# Side-chain replacements in a nanobody against a Staphylococcus transcription regulator

The starting design was a nanobody modelled against the strands and adjoining loop of a Staphylococcus transcription regulator, possibly a single domain of it.

Target sequence: MCKAEINGIMNEYNVYQSKVIVAESYLIDHNKVEIGKIYKLNDGSEQFFKVERLKGVFAWGFRINSAEPEEGLPLALLKI

Starting nanobody: EVQLVESGGGLVQAGGSLRLSCVASGIDDGLKYMAWYRQPPGNERDWVATIDGDEKFYADSVKGRFTVSRDNAKNTLYLQMNSLEPEDTATYYCWDYRRRIWGQGTLVTVSS

The predicted pose of the binder on its target:
Amino acid sequence: MCKAEINGIMNEYNVYQSKVIVAESYLIDHNKVEIGKIYKLNDGSEQFFKVERLKGVFAWGFRINSAEPEEGLPLALLKI
Amino acid sequence: EVQLVESGGGLVQAGGSLRLSCVASGIDDGLKYMAWYRQPPGNERDWVATIDGDEKFYADSVKGRFTVSRDNAKNTLYLQMNSLEPEDTATYYCWDYRRRIWGQGTLVTVSS
């Protein structure tokens, strides 16, 4: 594997991991995600996320232990 | 217009207790979505506790020592702080995380 292929593979790996998280979100039954419910995040942060609405494979809401603005998270990040 | 005013801060010795109050004005649907933060001198604001409806959440550093509560009849959010440590020294702020409104803060100093 040449240098260019190795660098390309590493970039594709990062993009692939992002795509895997989003793809996993398509496998989640949206009916199991409740609007208004608070979920622990499945990213090692031990943070909690309140779901305000669903849009595609993303849950939009805010973290209840951070003053950050509303954000969209792939459903695969929620511990359902 | 919604305003949040904290009170109850002061100087207390380590091991002591203190209760903070956050009085809200202009809220007509209760204090359902509230949090406490603290800012140690020279540092960023750190999350302390959240109350969301009847659910309560605490930072690991205060769990078992601090209790968040509210009295909707008085439009007041409370933070009961027990077994205080010098590391709890900070300005404490209440936060309405739905409306994104901060209080002005109340200083708590814990001496060793």

Residues are numbered sequentially along each chain, without an antibody scheme. All structures and effects on binding are computed estimates, not measurements.

The nanobody's CDR2 loop lay across the target's Ile38, Phe48, Lys50 and Ile64. CDR3 covered the target's Phe62 and reached along its loop to Pro69. The nanobody's framework residues Tyr37, Trp47 and Trp102 met that same loop from Asn65 to Ala67.

## F57W + Y97F + R98F

F57W + Y97F + R98F ranked far worse than the start and gave no reliable pose. The nanobody's Phe57 had rested on the target's Ile38, Phe48 and Ile64, and its Tyr97 on Phe62 and Ile64. Replacing Arg98 also removed a salt bridge to the target's Glu52.

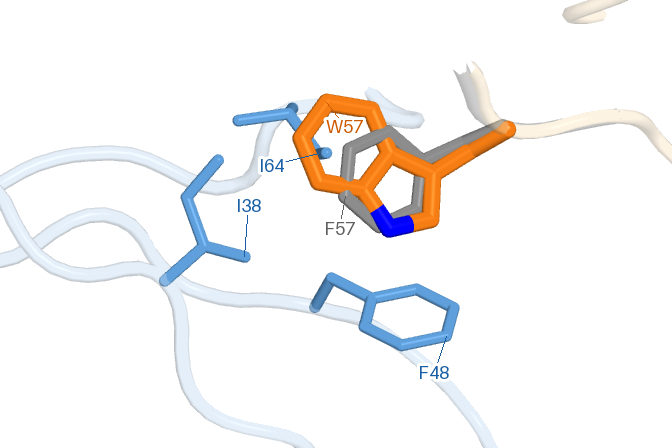
F57W laid onto the earlier pose beside target Ile38, Phe48 and Ile64, with the old side chain gray, the new one orange and target residues blue. The close-ups each come from a single predicted structure, whose polar contacts are dashed; the discussion ignores those that don't recur across predictions.

## Y97R + R98K

Y97R + R98K ranked about level with the start, which was retained. The nanobody's Arg97 still touched the target's Phe62 but not Ile64, while its Tyr33 now packed against both. Lys98 made no lasting contact. Losing the Glu52 salt bridge may have been offset by relief from repulsion with the target's Lys50.

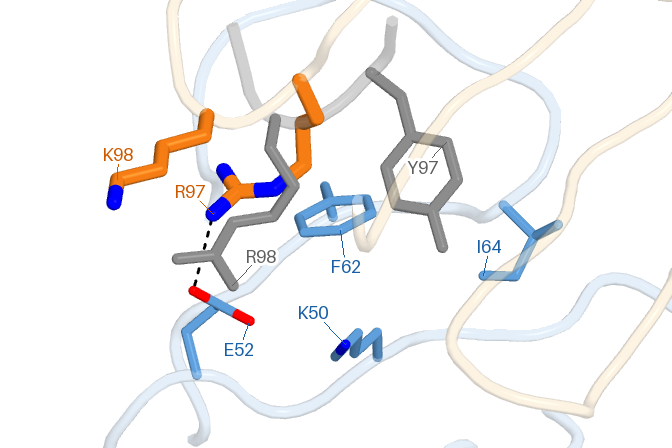
Y97R and R98K with target Lys50, Glu52, Phe62 and Ile64.

## Y33E + D52V + F57W

Y33E + D52V + F57W was expected to be a much weaker binder, and its placement was uncertain. The nanobody's Asp52 had formed a salt bridge with the target's Lys50, which valine cannot do, though the other replacements may also have mattered.

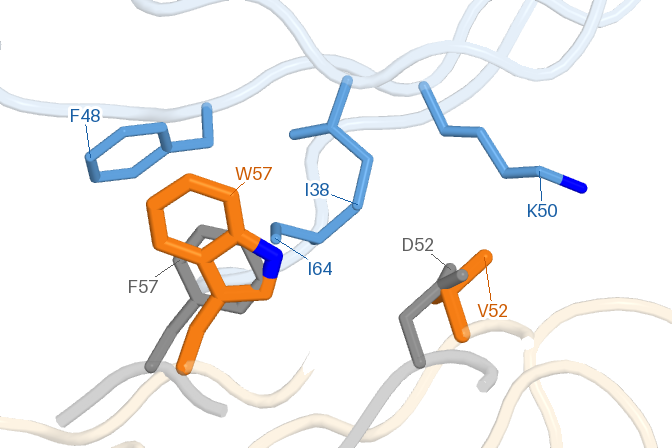
F57W and D52V with target Ile38, Phe48, Lys50 and Ile64.

## K32G + Y97R + R100F

K32G + Y97R + R100F ranked better and became the best design so far. The nanobody's Arg97 packed on the target's Phe62 and hydrogen-bonded to the Glu68 backbone. Phe100 gave up arginine's backbone bonds to the target's Ala67 and Glu68, lying against Glu68 and Pro69 instead, plausibly because flat rings pack well on proline.

The nanobody's Tyr33 gained contacts with the target's Lys50, Phe62 and Ile64, while Tyr37, Thr50 and Asp52 lost some packing. Position 32 had no steady contact before or after. No single replacement could be credited.

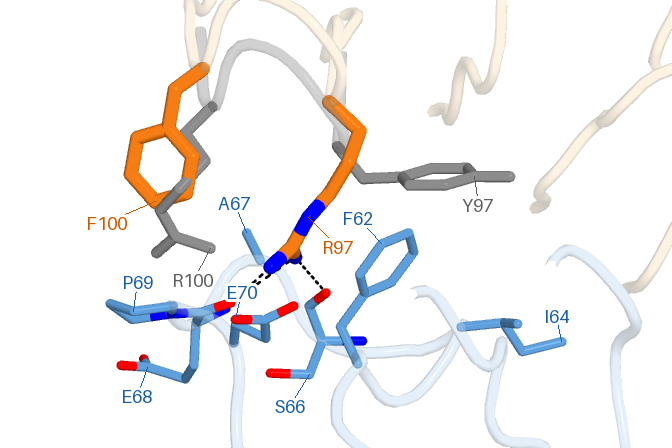
Y97R and R100F with target Phe62, Ile64 and Ser66 through Glu70.

## Y33W + T50V + R97I

Y33W + T50V + R97I was a far poorer predicted binder than the new best design, with no dependable pose. The nanobody's Tyr33 and Thr50 had hydrogen-bonded to the target's Ile64 backbone, and Arg97 to that of Glu68. Removing these polar groups may have left that backbone unsatisfied.

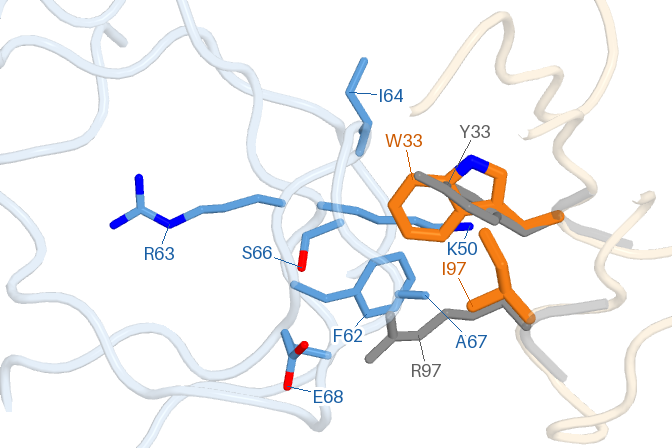
Y33W and R97I laid onto the earlier pose near target Lys50, Phe62, Ile64 and Glu68.

## T50Y + W95I

With T50Y + W95I, the design ranked far worse and could not be placed reliably. Tyrosine is much longer than the nanobody's Thr50, which had bonded to the target's Ile64 backbone. Isoleucine offers less surface than Trp95 had laid against the target's Ala67.

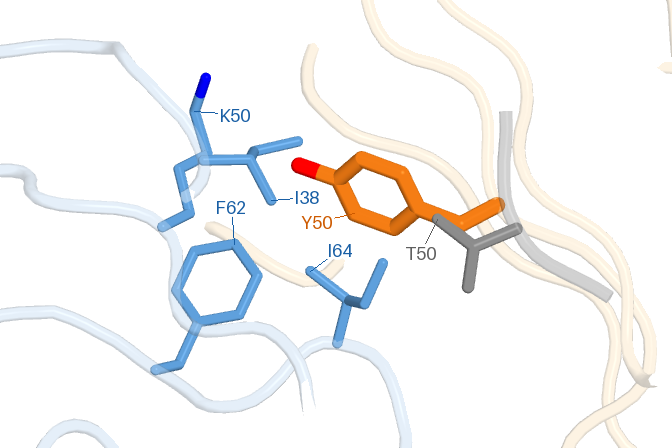
T50Y with target Ile38, Lys50, Phe62 and Ile64.

## Y33L + D52R + F100N

Y33L + D52R + F100N was expected to bind far more weakly, and no convincing pose emerged. Arginine at nanobody position 52 would face the target's Lys50 with a like charge. The rings that had covered the target's Phe62 and Pro69 were also gone.

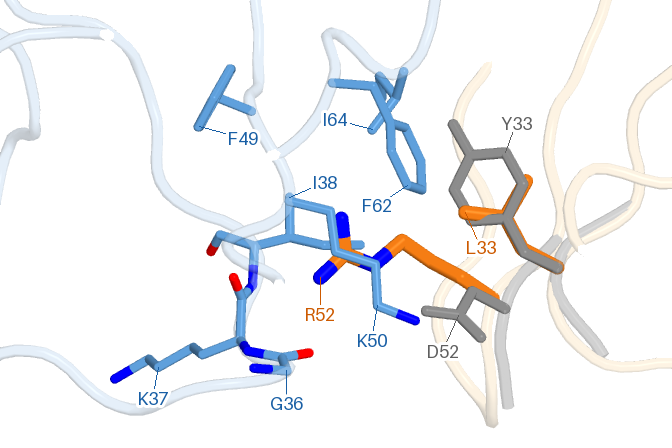
Y33L and D52R laid onto the earlier pose near target Ile38, Lys50, Phe62 and Ile64.

## W95Y + R97W

W95Y + R97W ranked much worse, without a trustworthy pose. The replacements altered the nanobody's ring against the target's Ala67 and put a rigid indole where flexible Arg97 had reached the Glu68 backbone. Either could have disturbed the fit.

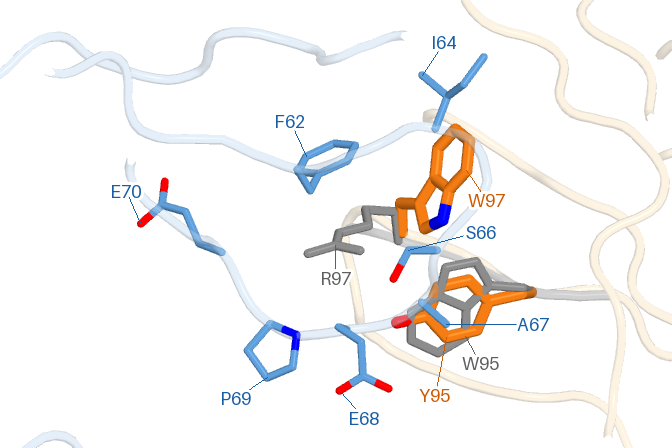
R97W and W95Y laid onto the earlier pose near target Phe62, Ala67 and Glu68.

## T50Y + F57V

T50Y + F57V was a poorer predicted binder, although it kept a pose. The nanobody's Tyr50 traded the bond to the target's Ile64 backbone for one to Lys50, and packed on Ile38 and Ile64. Val57 reached only Ile64, leaving the target's Phe48 behind. The nanobody's Glu55 gained a salt bridge to Lys50 and contact with Ile38, apparently too little to compensate.

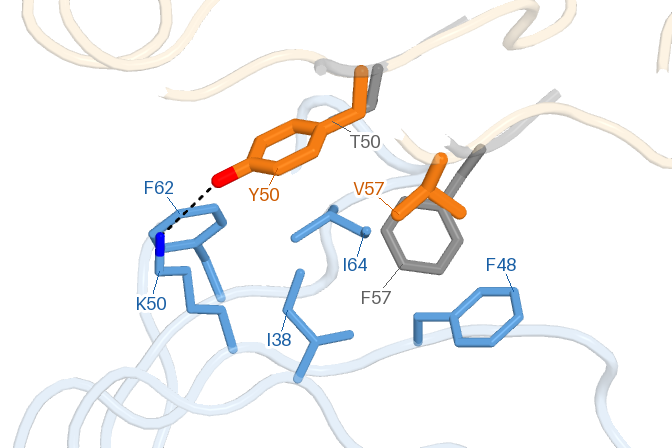
F57V and T50Y with target Ile38, Phe48, Lys50 and Ile64.

## R97A + F100W

R97A + F100W ranked far worse and left the pose unresolved. Alanine could not reproduce the nanobody's Arg97 contacts with the target's Phe62 and Glu68, so the result said little about the larger ring beside Pro69.

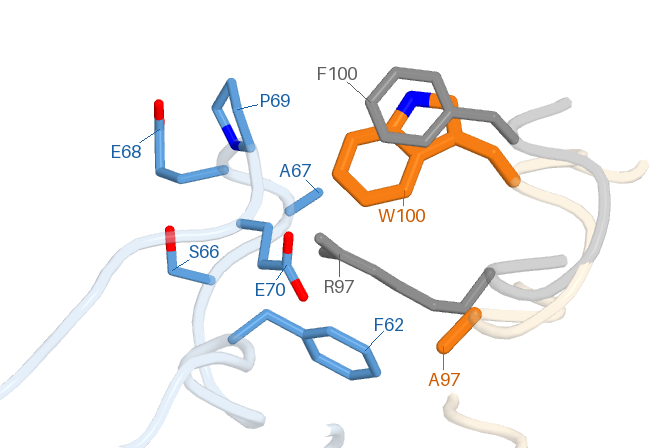
F100W and R97A with target Phe62, Glu68 and Pro69.

## D52Y + R97V

A much weaker binder was expected from D52Y + R97V, which had no credible pose. The nanobody lost both the charge paired with the target's Lys50 and the side chain bonded to its Glu68 backbone.

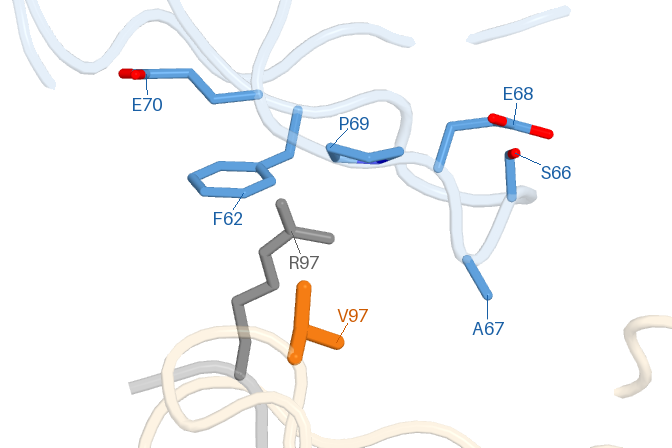
R97V with target Phe62 and Ser66 through Glu70.

## Y33T + R98K

Y33T + R98K was a far better predicted binder and became the best design so far. The nanobody's Thr33 gave up tyrosine's contacts with the target's Ile64, but kept Phe62 and hydrogen-bonded to Lys50. Nearby, the nanobody's Thr50 regained packing on Ile64, and its Asp52 on Ile38 and Lys50.

The smaller residue perhaps let CDR2 settle closer. Position 98 made no steady contact as arginine or lysine, which pointed toward Y33T without isolating it.

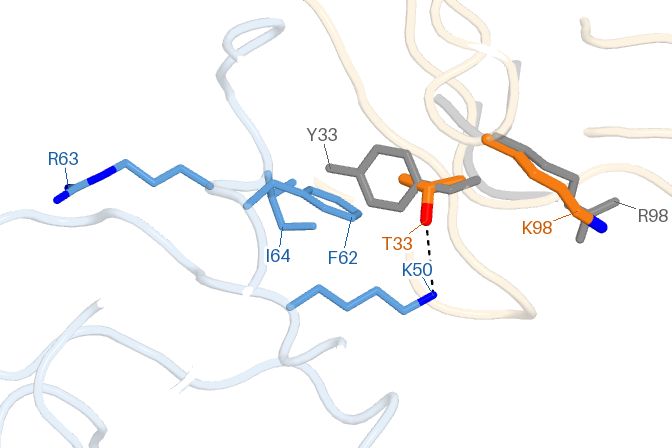
Y33T and R98K with target Lys50, Phe62, Arg63 and Ile64.

## T50S + F57W + R97Y

T50S + F57W + R97Y ranked far worse than this latest best design, yet retained a pose. The nanobody's Ser50 kept the bond to the target's Ile64 backbone but lost the packing, and Trp57 touched the same residues as phenylalanine.

Arg97 had by now also touched the target's Ala67 and bonded to the Ser66 backbone. Tyr97 kept Phe62 and Ser66 but exchanged Ala67 and Glu68 for Ile64, and the nanobody's Phe100 also left Glu68. A looser hold on the loop may explain part of the drop.

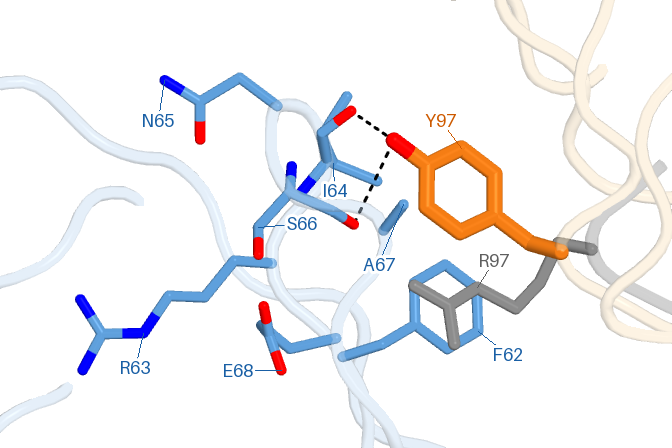
R97Y with target Phe62 through Glu68.

## T33F + D52L

T33F + D52L was a far poorer predicted binder with no secure placement. The nanobody's Thr33 and Asp52 had been the polar partners of the target's Lys50, and hydrophobic replacements probably left its charge poorly accommodated.

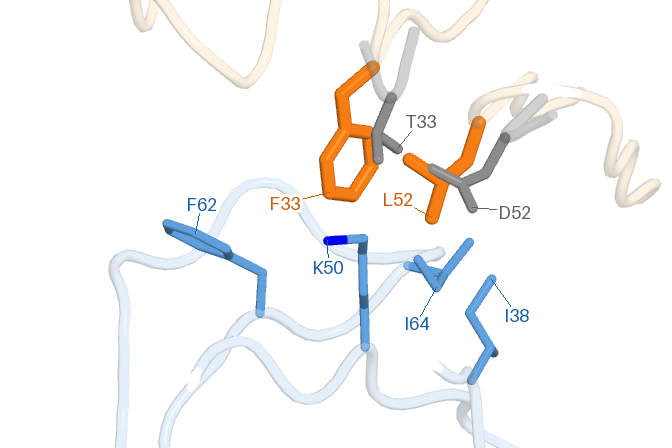
D52L and T33F with target Ile38, Lys50, Phe62 and Ile64.

## T33R + E55D + F100I

T33R + E55D + F100I ranked much worse and yielded no reliable pose. The nanobody's Arg33 would bring positive charge near the target's Lys50, and Ile100 offered Pro69 no flat ring. Glu55 had only grazed the target's Ile38.

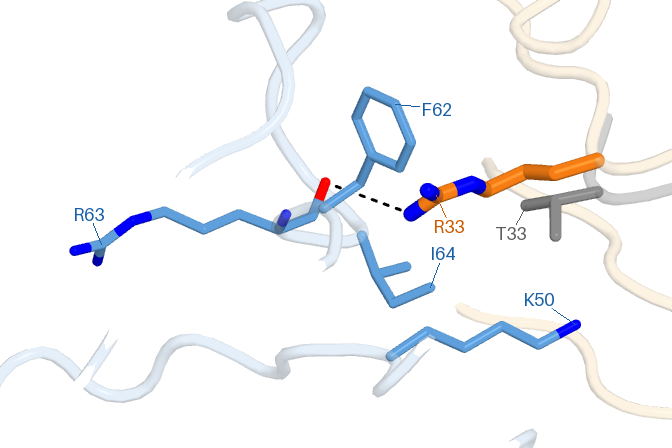
T33R with target Lys50, Phe62, Arg63 and Ile64.

## E55T + F57Y + R97K

E55T + F57Y + R97K was expected to be a far weaker binder, its pose again uncertain. Lysine keeps the charge of the nanobody's Arg97 but lacks the broad guanidinium group suited to bridging the target's Ser66 and Glu68 backbones. Tyr57 also added a hydroxyl beside a hydrophobic patch.

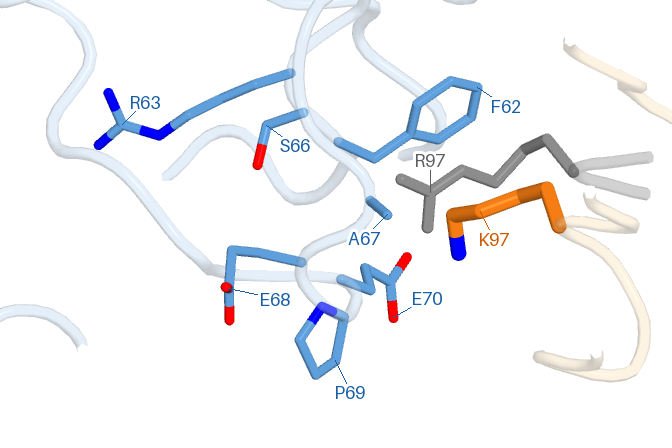
R97K with target Phe62, Ser66, Ala67 and Glu68.

## D52Y + F100L

D52Y + F100L ranked far worse, with a rearranged interface. The nanobody's Tyr52 added packing on the target's Phe62 and Ile64, but had a hydrogen bond to Lys50 in place of the salt bridge. Leu100 left the target's Glu68 and Pro69 for Ala67. The nanobody's Tyr37 moved its backbone bonding from Ser66 and Ala67 to Asn65, suggesting a shifted fit.

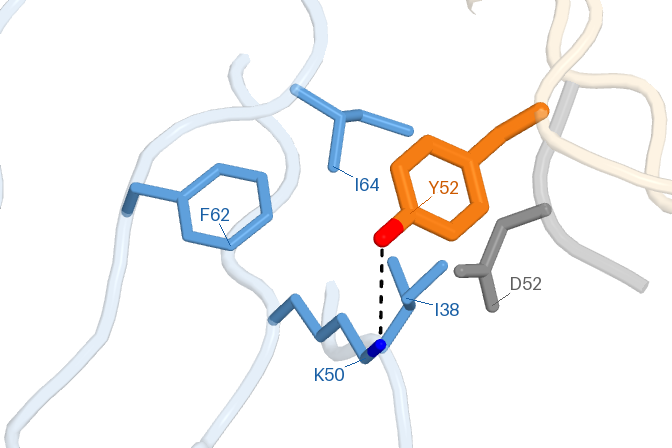
D52Y with target Ile38, Lys50, Phe62 and Ile64.

## T33V + T50Y + D52T

T33V + T50Y + D52T was a much poorer predicted binder and lacked a dependable pose. It removed the nanobody's Thr33 hydroxyl and Asp52 charge from the target's Lys50, and may have crowded its Ile64.

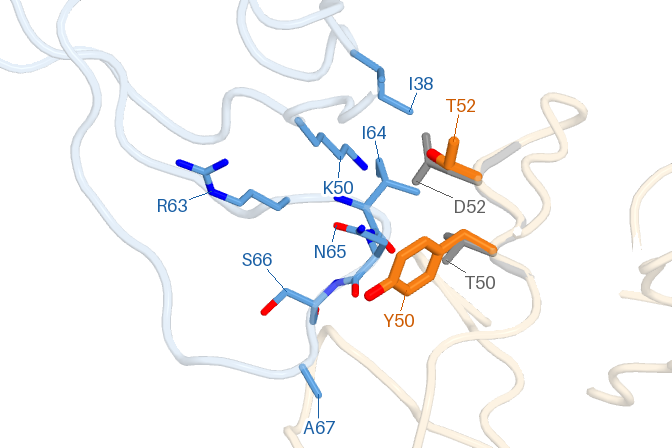
T50Y and D52T laid onto the earlier pose near target Ile38, Lys50 and Ile64.

## What this target wants from a binder

The best design overall carried K32G + Y33T + Y97R + R98K + R100F. It ranked far better than the start, and its interface was predicted with confidence.

Final nanobody: EVQLVESGGGLVQAGGSLRLSCVASGIDDGLGTMAWYRQPPGNERDWVATIDGDEKFYADSVKGRFTVSRDNAKNTLYLQMNSLEPEDTATYYCWDRKRFIWGQGTLVTVSS

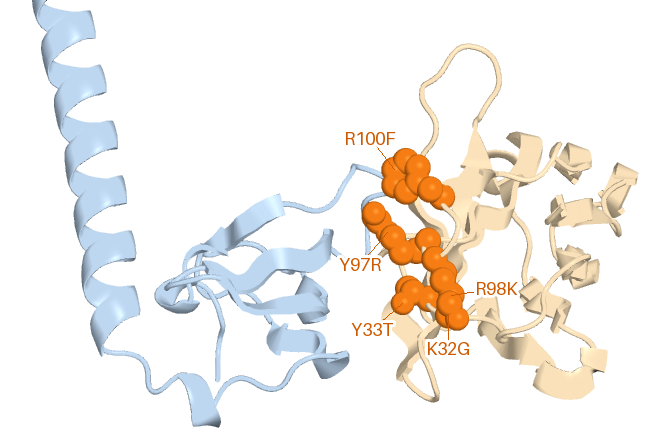
The final complex, with the target pale blue, the nanobody pale orange and side chains that differ from the start as orange spheres.

Around the target's Lys50, the predictions favored a small polar nanobody residue, Thr33, together with acidic Asp52. For the target's hydrophobic Ile38, Phe48 and Ile64, they favored Phe57, with compact Thr50 packing on Ile64 and bonding to its backbone.

Along the target's loop, they favored the nanobody's Arg97, which spanned Phe62 and the Ser66 and Glu68 backbones, and Phe100 against Pro69. The nanobody's Tyr37, Trp47, Trp95 and Trp102 completed the contact from Ile64 to Ala67, though only Trp95 among them was varied.

The predictions argued against positive or purely hydrophobic side chains at nanobody positions 33 and 52, bulk at 50, and giving up Phe57, Arg97 or Phe100. Because every variant combined replacements, these preferences remained inferences about individual positions.